Interviewer: The target is a head-tail adaptor protein from Bacillaceae, with this sequence: MINAGHFNKRIEIEAFKGDFDDNGMWVEDWFPFTKAMAFIQVKQLKEVSENDVQTREGYTEMTIRQNKKTMAIETGMRVKQKVFGQELLYKVDDIDYRPNDNKYMTLKCIKE

The starting minibinder is: PSVEEKIAALEKVKAVFEEAKKNREGAFEKLRKALEDLNPIPEFRRFFLELLEDDEEDGDLSDDILEDYIFVINDAIEKYRELGDNFNPEQ

Here is the predicted structure of the unmutated complex.
């Protein structure tokens, strides 16, 4: 299923955190967390009904190598992907650690 | 090209990535040249050159970036050794 040739996209994972800037002001923003080579798969959208309003929610799965940094990724982090000079943004909604192979993990992401 | 030729080409490229971990001087050019010579496997050559171009634009060649390339190259070598001609890197 997972082949080396599938890992053909670079993604950057960002964490939302606060820090003090050069002027001593508290700033909350997205900061670089790690980068990864990813196998990106767009998954089937399902229709979600909420208070008689139908919406379609899509999920994107991003399979990446397990290492010390990627194992620290958390839900709520953001993923950036460059496509033809544009940036696509995703929220990490769930994480599948694939315990049986110990090589890969899958970020289940929602495109923003 | 034979499976053995494909493996040999991947091993040659891997060695250049391993050396880049030790010495970053001129690393992007050395890596690009090594990938351009990955002729037995044009699909991997294309994939890696496109990624390297993006990494070069960001100016980022950290150990983690290099290890990702090496990881994928090792996986490809393992697949060619296990599956031989039955391995299709685009499936």

Designer: Every structure and outcome here comes from a computer prediction, and none has been confirmed by experiment.

Interviewer: What does E67W do, in the binder's fourth helix?

Designer: Computed binding goes down. Glu67 only grazes the target's Arg65, yet with tryptophan there the binder cannot be placed with confidence. A bulky ring may suit that basic neighbor less well than an acid does. The starting design remains the parent, the one we build on.

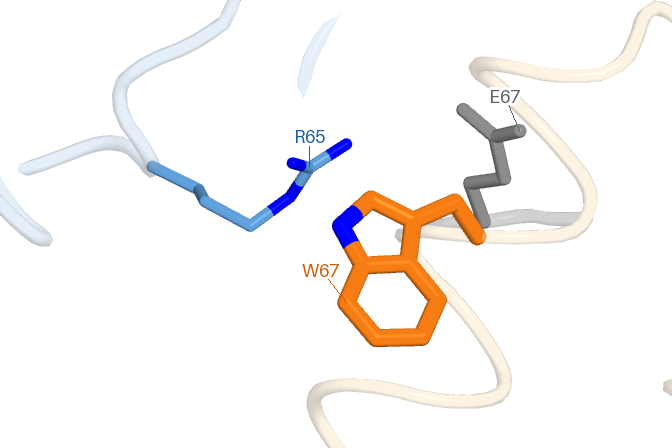
E67W is shown with the old side chain in gray, the new one in orange and the target's Arg65 in blue. The close-ups each come from a single predicted structure, whose polar contacts are dashed; the text counts only contacts that most of the models share.

Interviewer: And D75L, on the same helix?

Designer: It sends computed binding up, and this becomes the parent. Asp75 hydrogen-bonds to the target's Tyr104, whereas leucine rests against the target's Ala4. The binder's Phe48 also gains a contact with the target's Met37. Probably this spot prefers a nonpolar group, since burying a charge can cost more than a hydrogen bond repays.

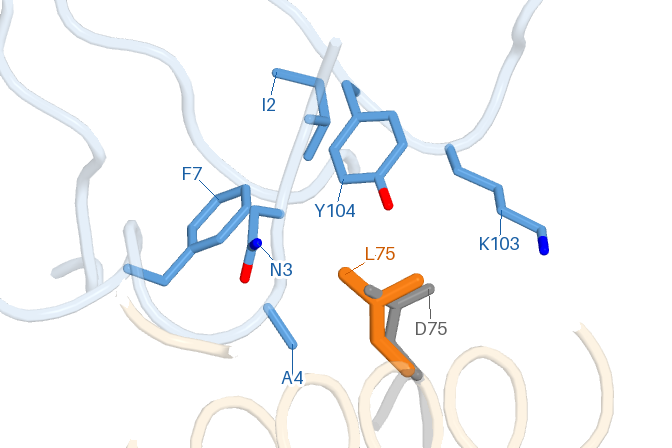
D75L is shown among target residues including Ala4, Phe7 and Tyr104.

Interviewer: How about D60E together with I65W?

Designer: Computed binding goes down sharply, so the parent stays. Asp60, in a binder loop, forms a salt bridge with the target's Lys35, and Ile65, on the fourth helix, lightly brushes that lysine and the target's Arg10. The variant has no reliable bound structure. Tryptophan may crowd the site, or the longer acid may misplace its charge, but this round cannot separate the two.

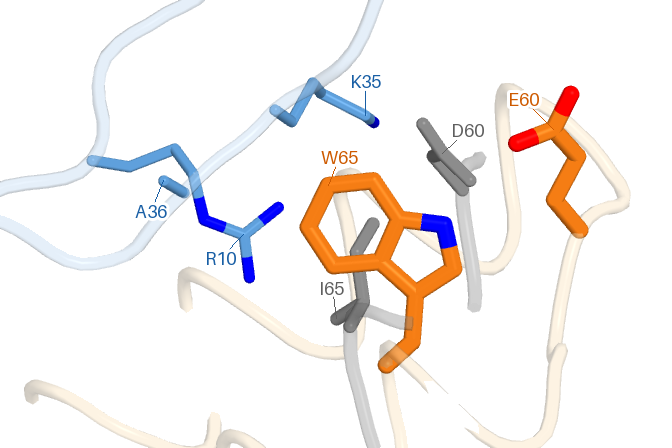
I65W and D60E appear with the target's Arg10, Lys35 and Ala36.

Interviewer: What happens with F71E and L75V, both on the fourth helix?

Designer: They take computed binding a long way down, and neither is kept. In the parent, Phe71 lies against the target's Arg65, Lys103 and Tyr104, while Leu75 meets the target's Ala4. After the changes, the binder's position is uncertain. Glutamate might seem a natural partner for arginine and lysine, but their long carbon stems also offer nonpolar surface, which a ring may cover better. The shorter valine could contribute too.

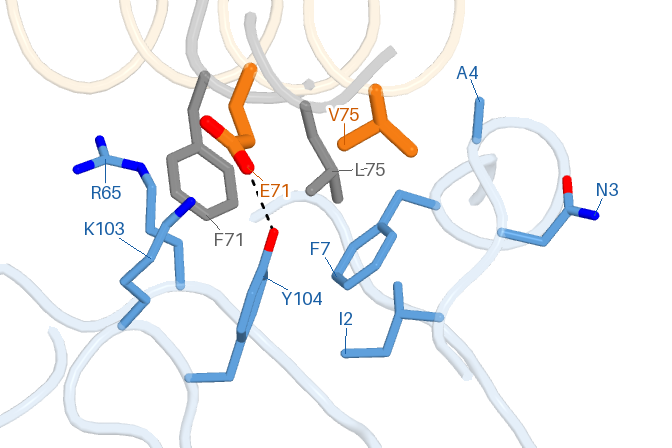
F71E and L75V are drawn with target residues including Ala4, Arg65, Lys103 and Tyr104.

Interviewer: And L51K with F71L?

Designer: Computed binding goes far down, leaving the parent as it is. Leu51, on the third helix, nestles among the target's Asn8, Lys9, Arg10 and Met37. No trustworthy arrangement emerges for the variant, but lysine would plausibly put a partly buried positive charge beside basic residues. Leucine also replaces the ring of the binder's Phe71 next to the target's Tyr104, so the blame cannot be assigned to one change.

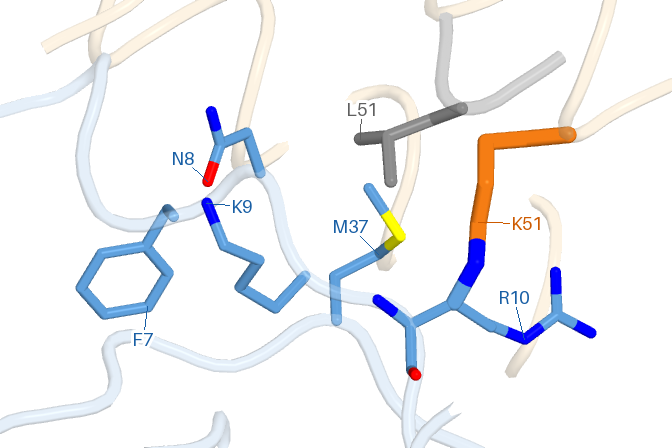
L51K is shown with the target's Phe7, Asn8, Lys9, Arg10 and Met37.

Interviewer: What about F44W, on the third helix?

Designer: That brings computed binding down, so Phe44 stays. Either ring sits against the target's Ala4 and Gly5, and the larger one finds no new partner. The binder's Phe48 loses touch with the target's Met37, but the contacts do not clearly explain the decline.

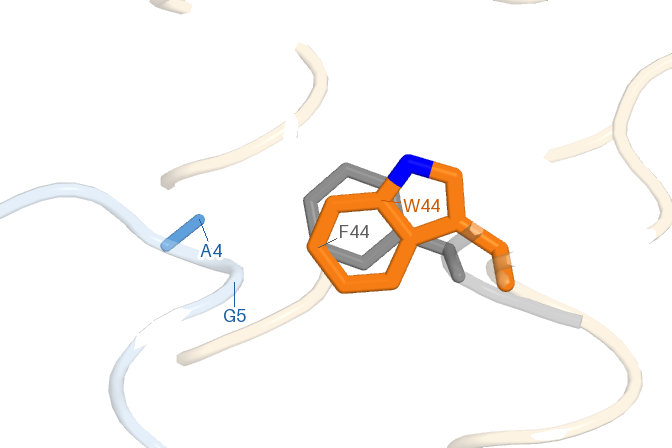
F44W appears beside the target's Ala4 and Gly5.

Interviewer: How do E43Y and D54E fare, on that same helix?

Designer: Computed binding goes up a great deal, and both enter the parent. Neither Glu43 nor Asp54 has a lasting contact with the target. Tyr43 lies against the target's Gly5 and hydrogen-bonds to its backbone and to nearby Asn8, while Glu54 just reaches the target's Arg10. Elsewhere, the binder's Phe47 picks up the target's Phe7, and the binder's Asp68 loses its salt bridge to Arg10. Tyrosine, offering both a flat ring and a hydroxyl, looks the likelier contributor, though neither change is tested alone.

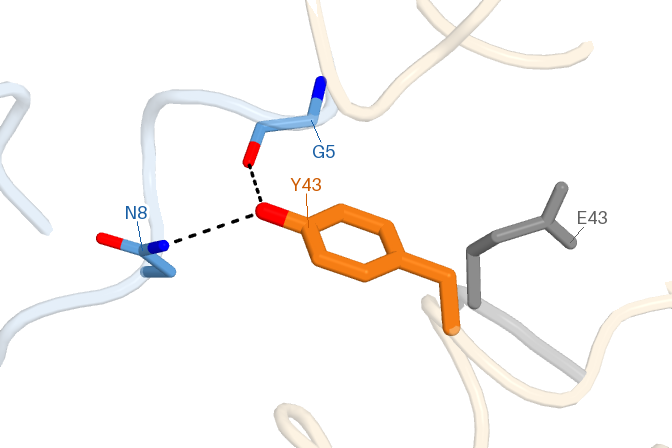
E43Y is shown with the target's Gly5 and Asn8.

Interviewer: What comes of F71A with A76L, on the fourth helix?

Designer: Computed binding goes down steeply, and the pair is dropped. Phe71 covers the target's Arg65 and Tyr104, but alanine scarcely reaches the arginine. Leu76 does settle against the target's Ala4, which Ala76 only skims, and the binder's Phe47 gains the target's Lys9. However, the binder's Tyr43 lets go of the target's Gly5, and its Phe44 leaves Ala4. Removing the ring may leave a hollow, or the leucine may displace its neighbors.

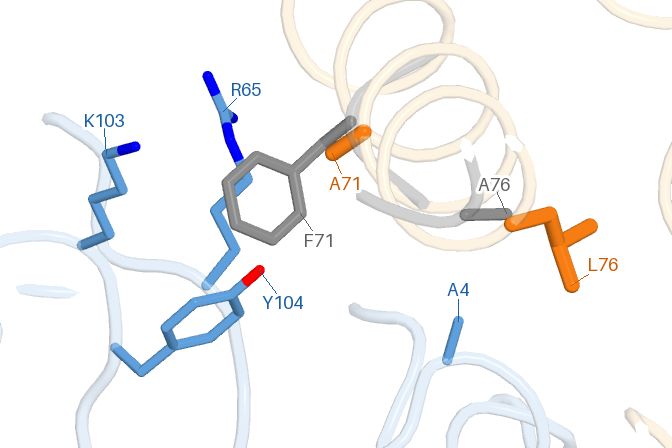
F71A and A76L are drawn with the target's Ala4, Arg65, Lys103 and Tyr104.

Interviewer: And F47Q with K79Q?

Designer: Computed binding goes up, making this the parent. On the third helix, Phe47 rests against the target's Gly5, Phe7 and Asn8. Gln47 still lies against Gly5 and Asn8, and adds hydrogen bonds to the target's backbone at Ala4 and Phe7. On the fourth helix, Lys79 hardly meets the target's Met1 and Ile2, whereas Gln79 hydrogen-bonds to the backbone of Ile2 and Ala4.

The binder's Glu54, Ile65 and Asp68 also engage the target's Arg10, although its Tyr43 loses the bond to Asn8 and its Phe48 leaves the target's Met37. My inference is that this stretch of target backbone suits amides, which both donate and accept hydrogen bonds. The credit belongs to the pair.

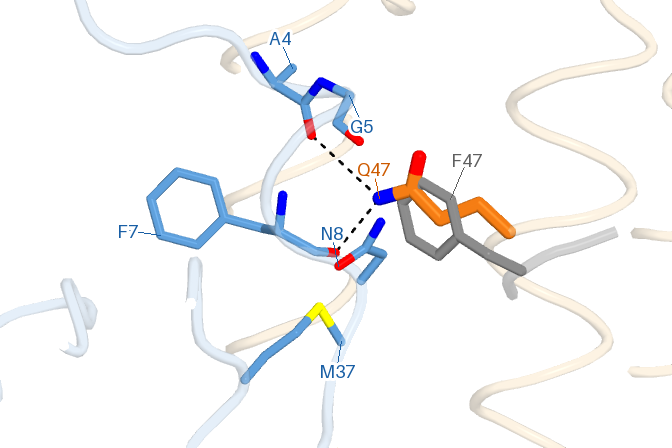
F47Q is shown with the target's Ala4, Gly5, Phe7, Asn8 and Met37.

Interviewer: What does E78W do?

Designer: Computed binding holds about level, and the parent stays. Glu78, on the fourth helix, makes only glancing contact with the target's Lys103, and tryptophan finds no consistent partner. Extra nonpolar surface presumably earns nothing without something to lie against.

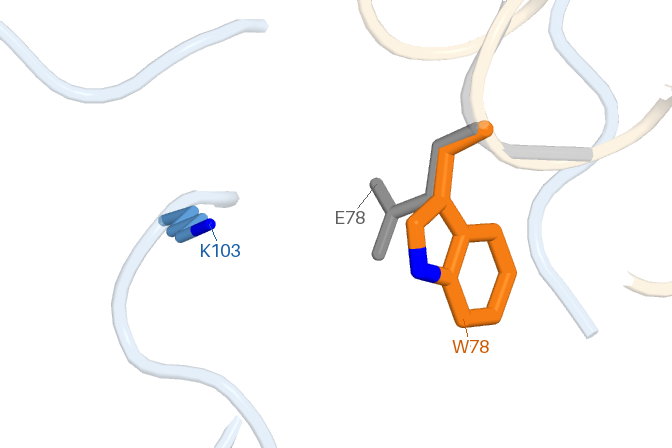
E78W appears with the target's Lys103.

Interviewer: And A76Y, nearby?

Designer: There is little movement in computed binding, so Ala76 stays. Tyrosine covers the target's Ala4 and Gly5, where alanine merely brushes Ala4. The binder's Tyr43 and Gln47 gain hydrogen bonds to the target's Asn8, and its Glu67 pairs with the target's Arg65. But the binder's Phe44 loses both Ala4 and Gly5, and Gln47 comes off Gly5. One ring seems to take over another's patch for no net gain.

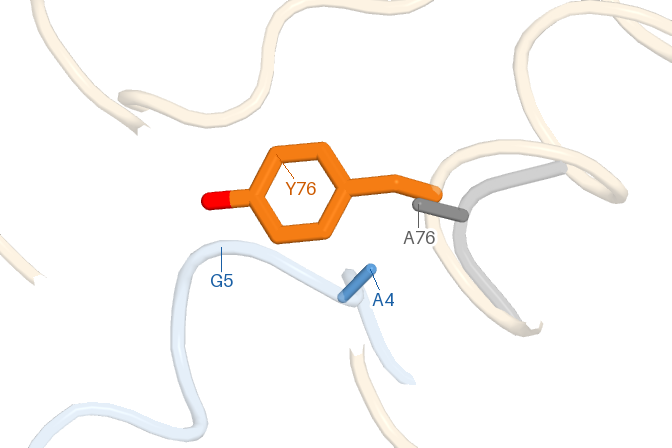
A76Y is drawn beside the target's Ala4 and Gly5.

Interviewer: How about D64E with Q91S?

Designer: Computed binding is essentially unchanged, and neither is carried forward. Asp64, on the fourth helix, has a salt bridge to the target's Lys69 and a hydrogen bond from its own backbone to the target's Arg65. Glu64 only skims that area, but a new salt bridge from the binder's Glu67 to Arg65 may compensate. At the binder's tail, Gln91 and Ser91 both bond to the target's His6 through their own backbone, so that side chain probably matters little.

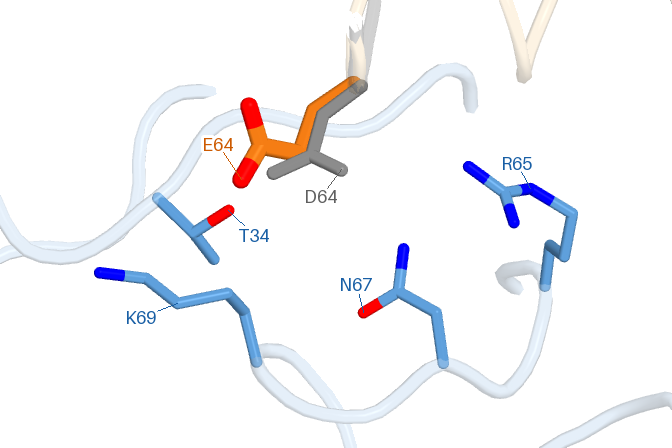
D64E is shown with the target's Thr34, Arg65, Asn67 and Lys69.

Interviewer: What about E78D?

Designer: It leaves computed binding about where it is, and the parent stands. The shorter acid gives up the faint contact with the target's Lys103. Since tryptophan makes no real difference either, this position appears peripheral.

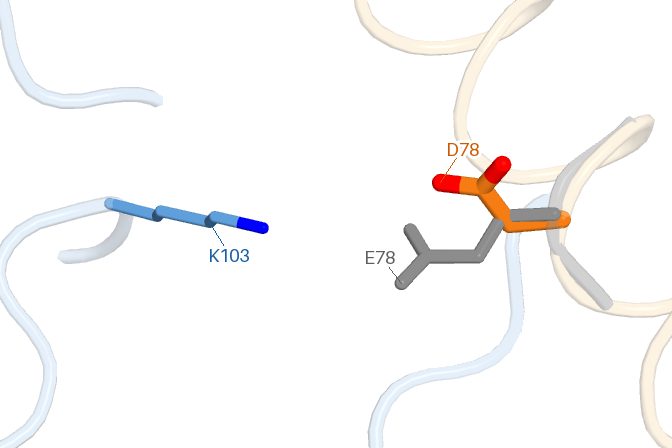
E78D is drawn with the target's Lys103.

Interviewer: And E90H, in the binder's tail?

Designer: Computed binding stays much the same, so Glu90 remains. Glutamate has no stable partner on the target, and histidine only grazes the target's His6, probably too lightly to matter.

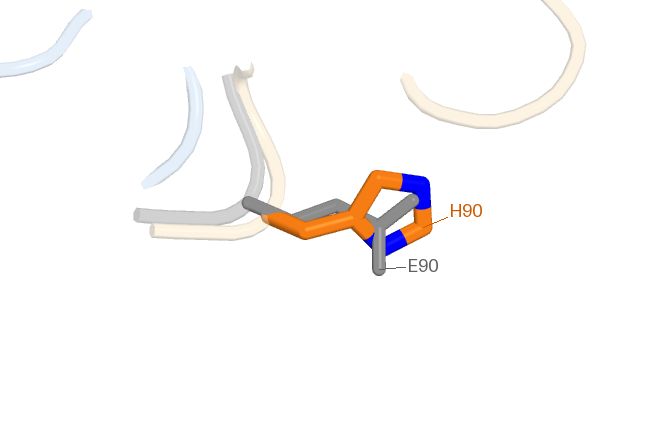
E90H is shown with no target residue close enough to be drawn.

Interviewer: What happens with Y69F and F71M, on the fourth helix?

Designer: Computed binding is roughly steady, and the parent is retained. Phe69 meets the target's Met37 just as Tyr69 does, suggesting that the hydroxyl is dispensable. Met71 keeps the contacts Phe71 has with the target's Arg65 and Tyr104, and trades the target's Lys103 for Phe7. The binder's Glu67 also forms a salt bridge with Arg65. A long, flexible nonpolar chain can apparently stand in for the ring, at least in this pairing.

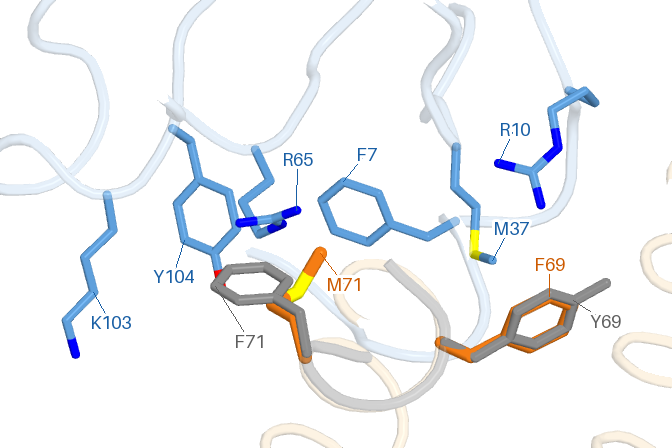
F71M and Y69F appear with target residues including Phe7, Met37, Arg65 and Tyr104.

Interviewer: And V72A, on the same helix?

Designer: Computed binding hardly shifts, and Val72 stays. Valine sits against the target's Ala4, Phe7 and Met37, while alanine keeps only a light touch on Ala4 and Met37. The contacts do not explain why that loss is tolerated.

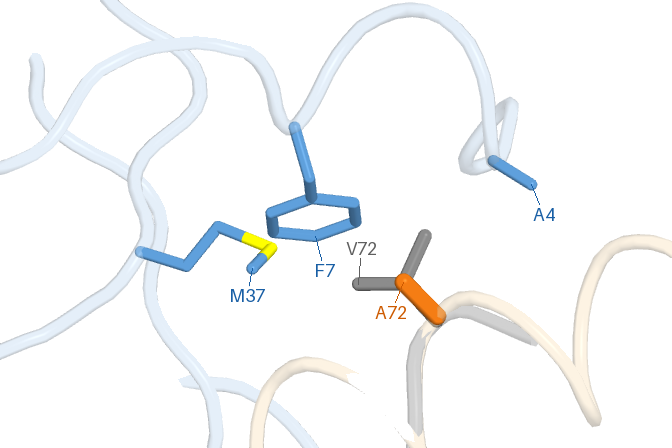
V72A is shown with the target's Ala4, Phe7 and Met37.

Interviewer: Which design comes out best overall?

Designer: The one carrying E43Y, F47Q, D54E, D75L and K79Q, whose computed binding is far above that of the start. Its interface is predicted with confidence, and its sequence is: PSVEEKIAALEKVKAVFEEAKKNREGAFEKLRKALEDLNPIPYFRRQFLELLEEDEEDGDLSDDILEDYIFVINLAIEQYRELGDNFNPEQ

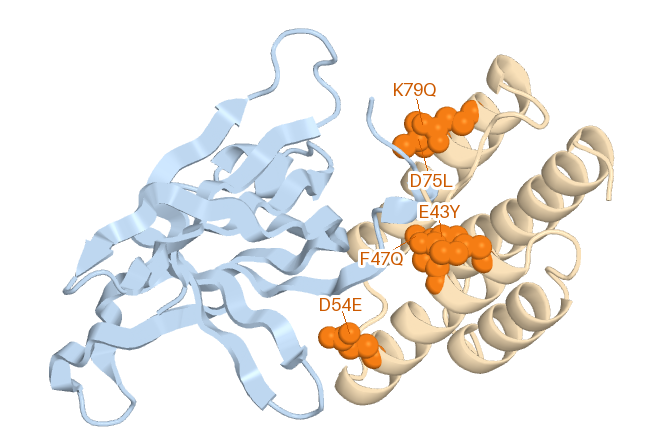
The whole final complex is shown with the target in pale blue, the binder in pale orange and the side chains that differ from the start as orange spheres.

Interviewer: So what does this target want from a binder?

Designer: The predictions favor side chains that hydrogen-bond to the target's backbone between Ile2 and Phe7, as the binder's Tyr43, Gln47 and Gln79 do. They also favor a nonpolar center: Leu75 against the target's Ala4 and Tyr104, Leu51 against its Met37, and phenylalanine or perhaps methionine at binder position 71 against its Arg65 and Tyr104. Around that center, the binder's Asp55, Asp58, Asp60, Asp64 and Asp68 pair with the target's arginines and lysines, though none is tested alone.

The predictions argue against tryptophan at binder positions 44 and 67. Less certainly, because the changes come in pairs, they disfavor a charged or tiny residue at 71, lysine at 51 and tryptophan at 65. Extra bulk at 76 or 78 brings no predicted gain.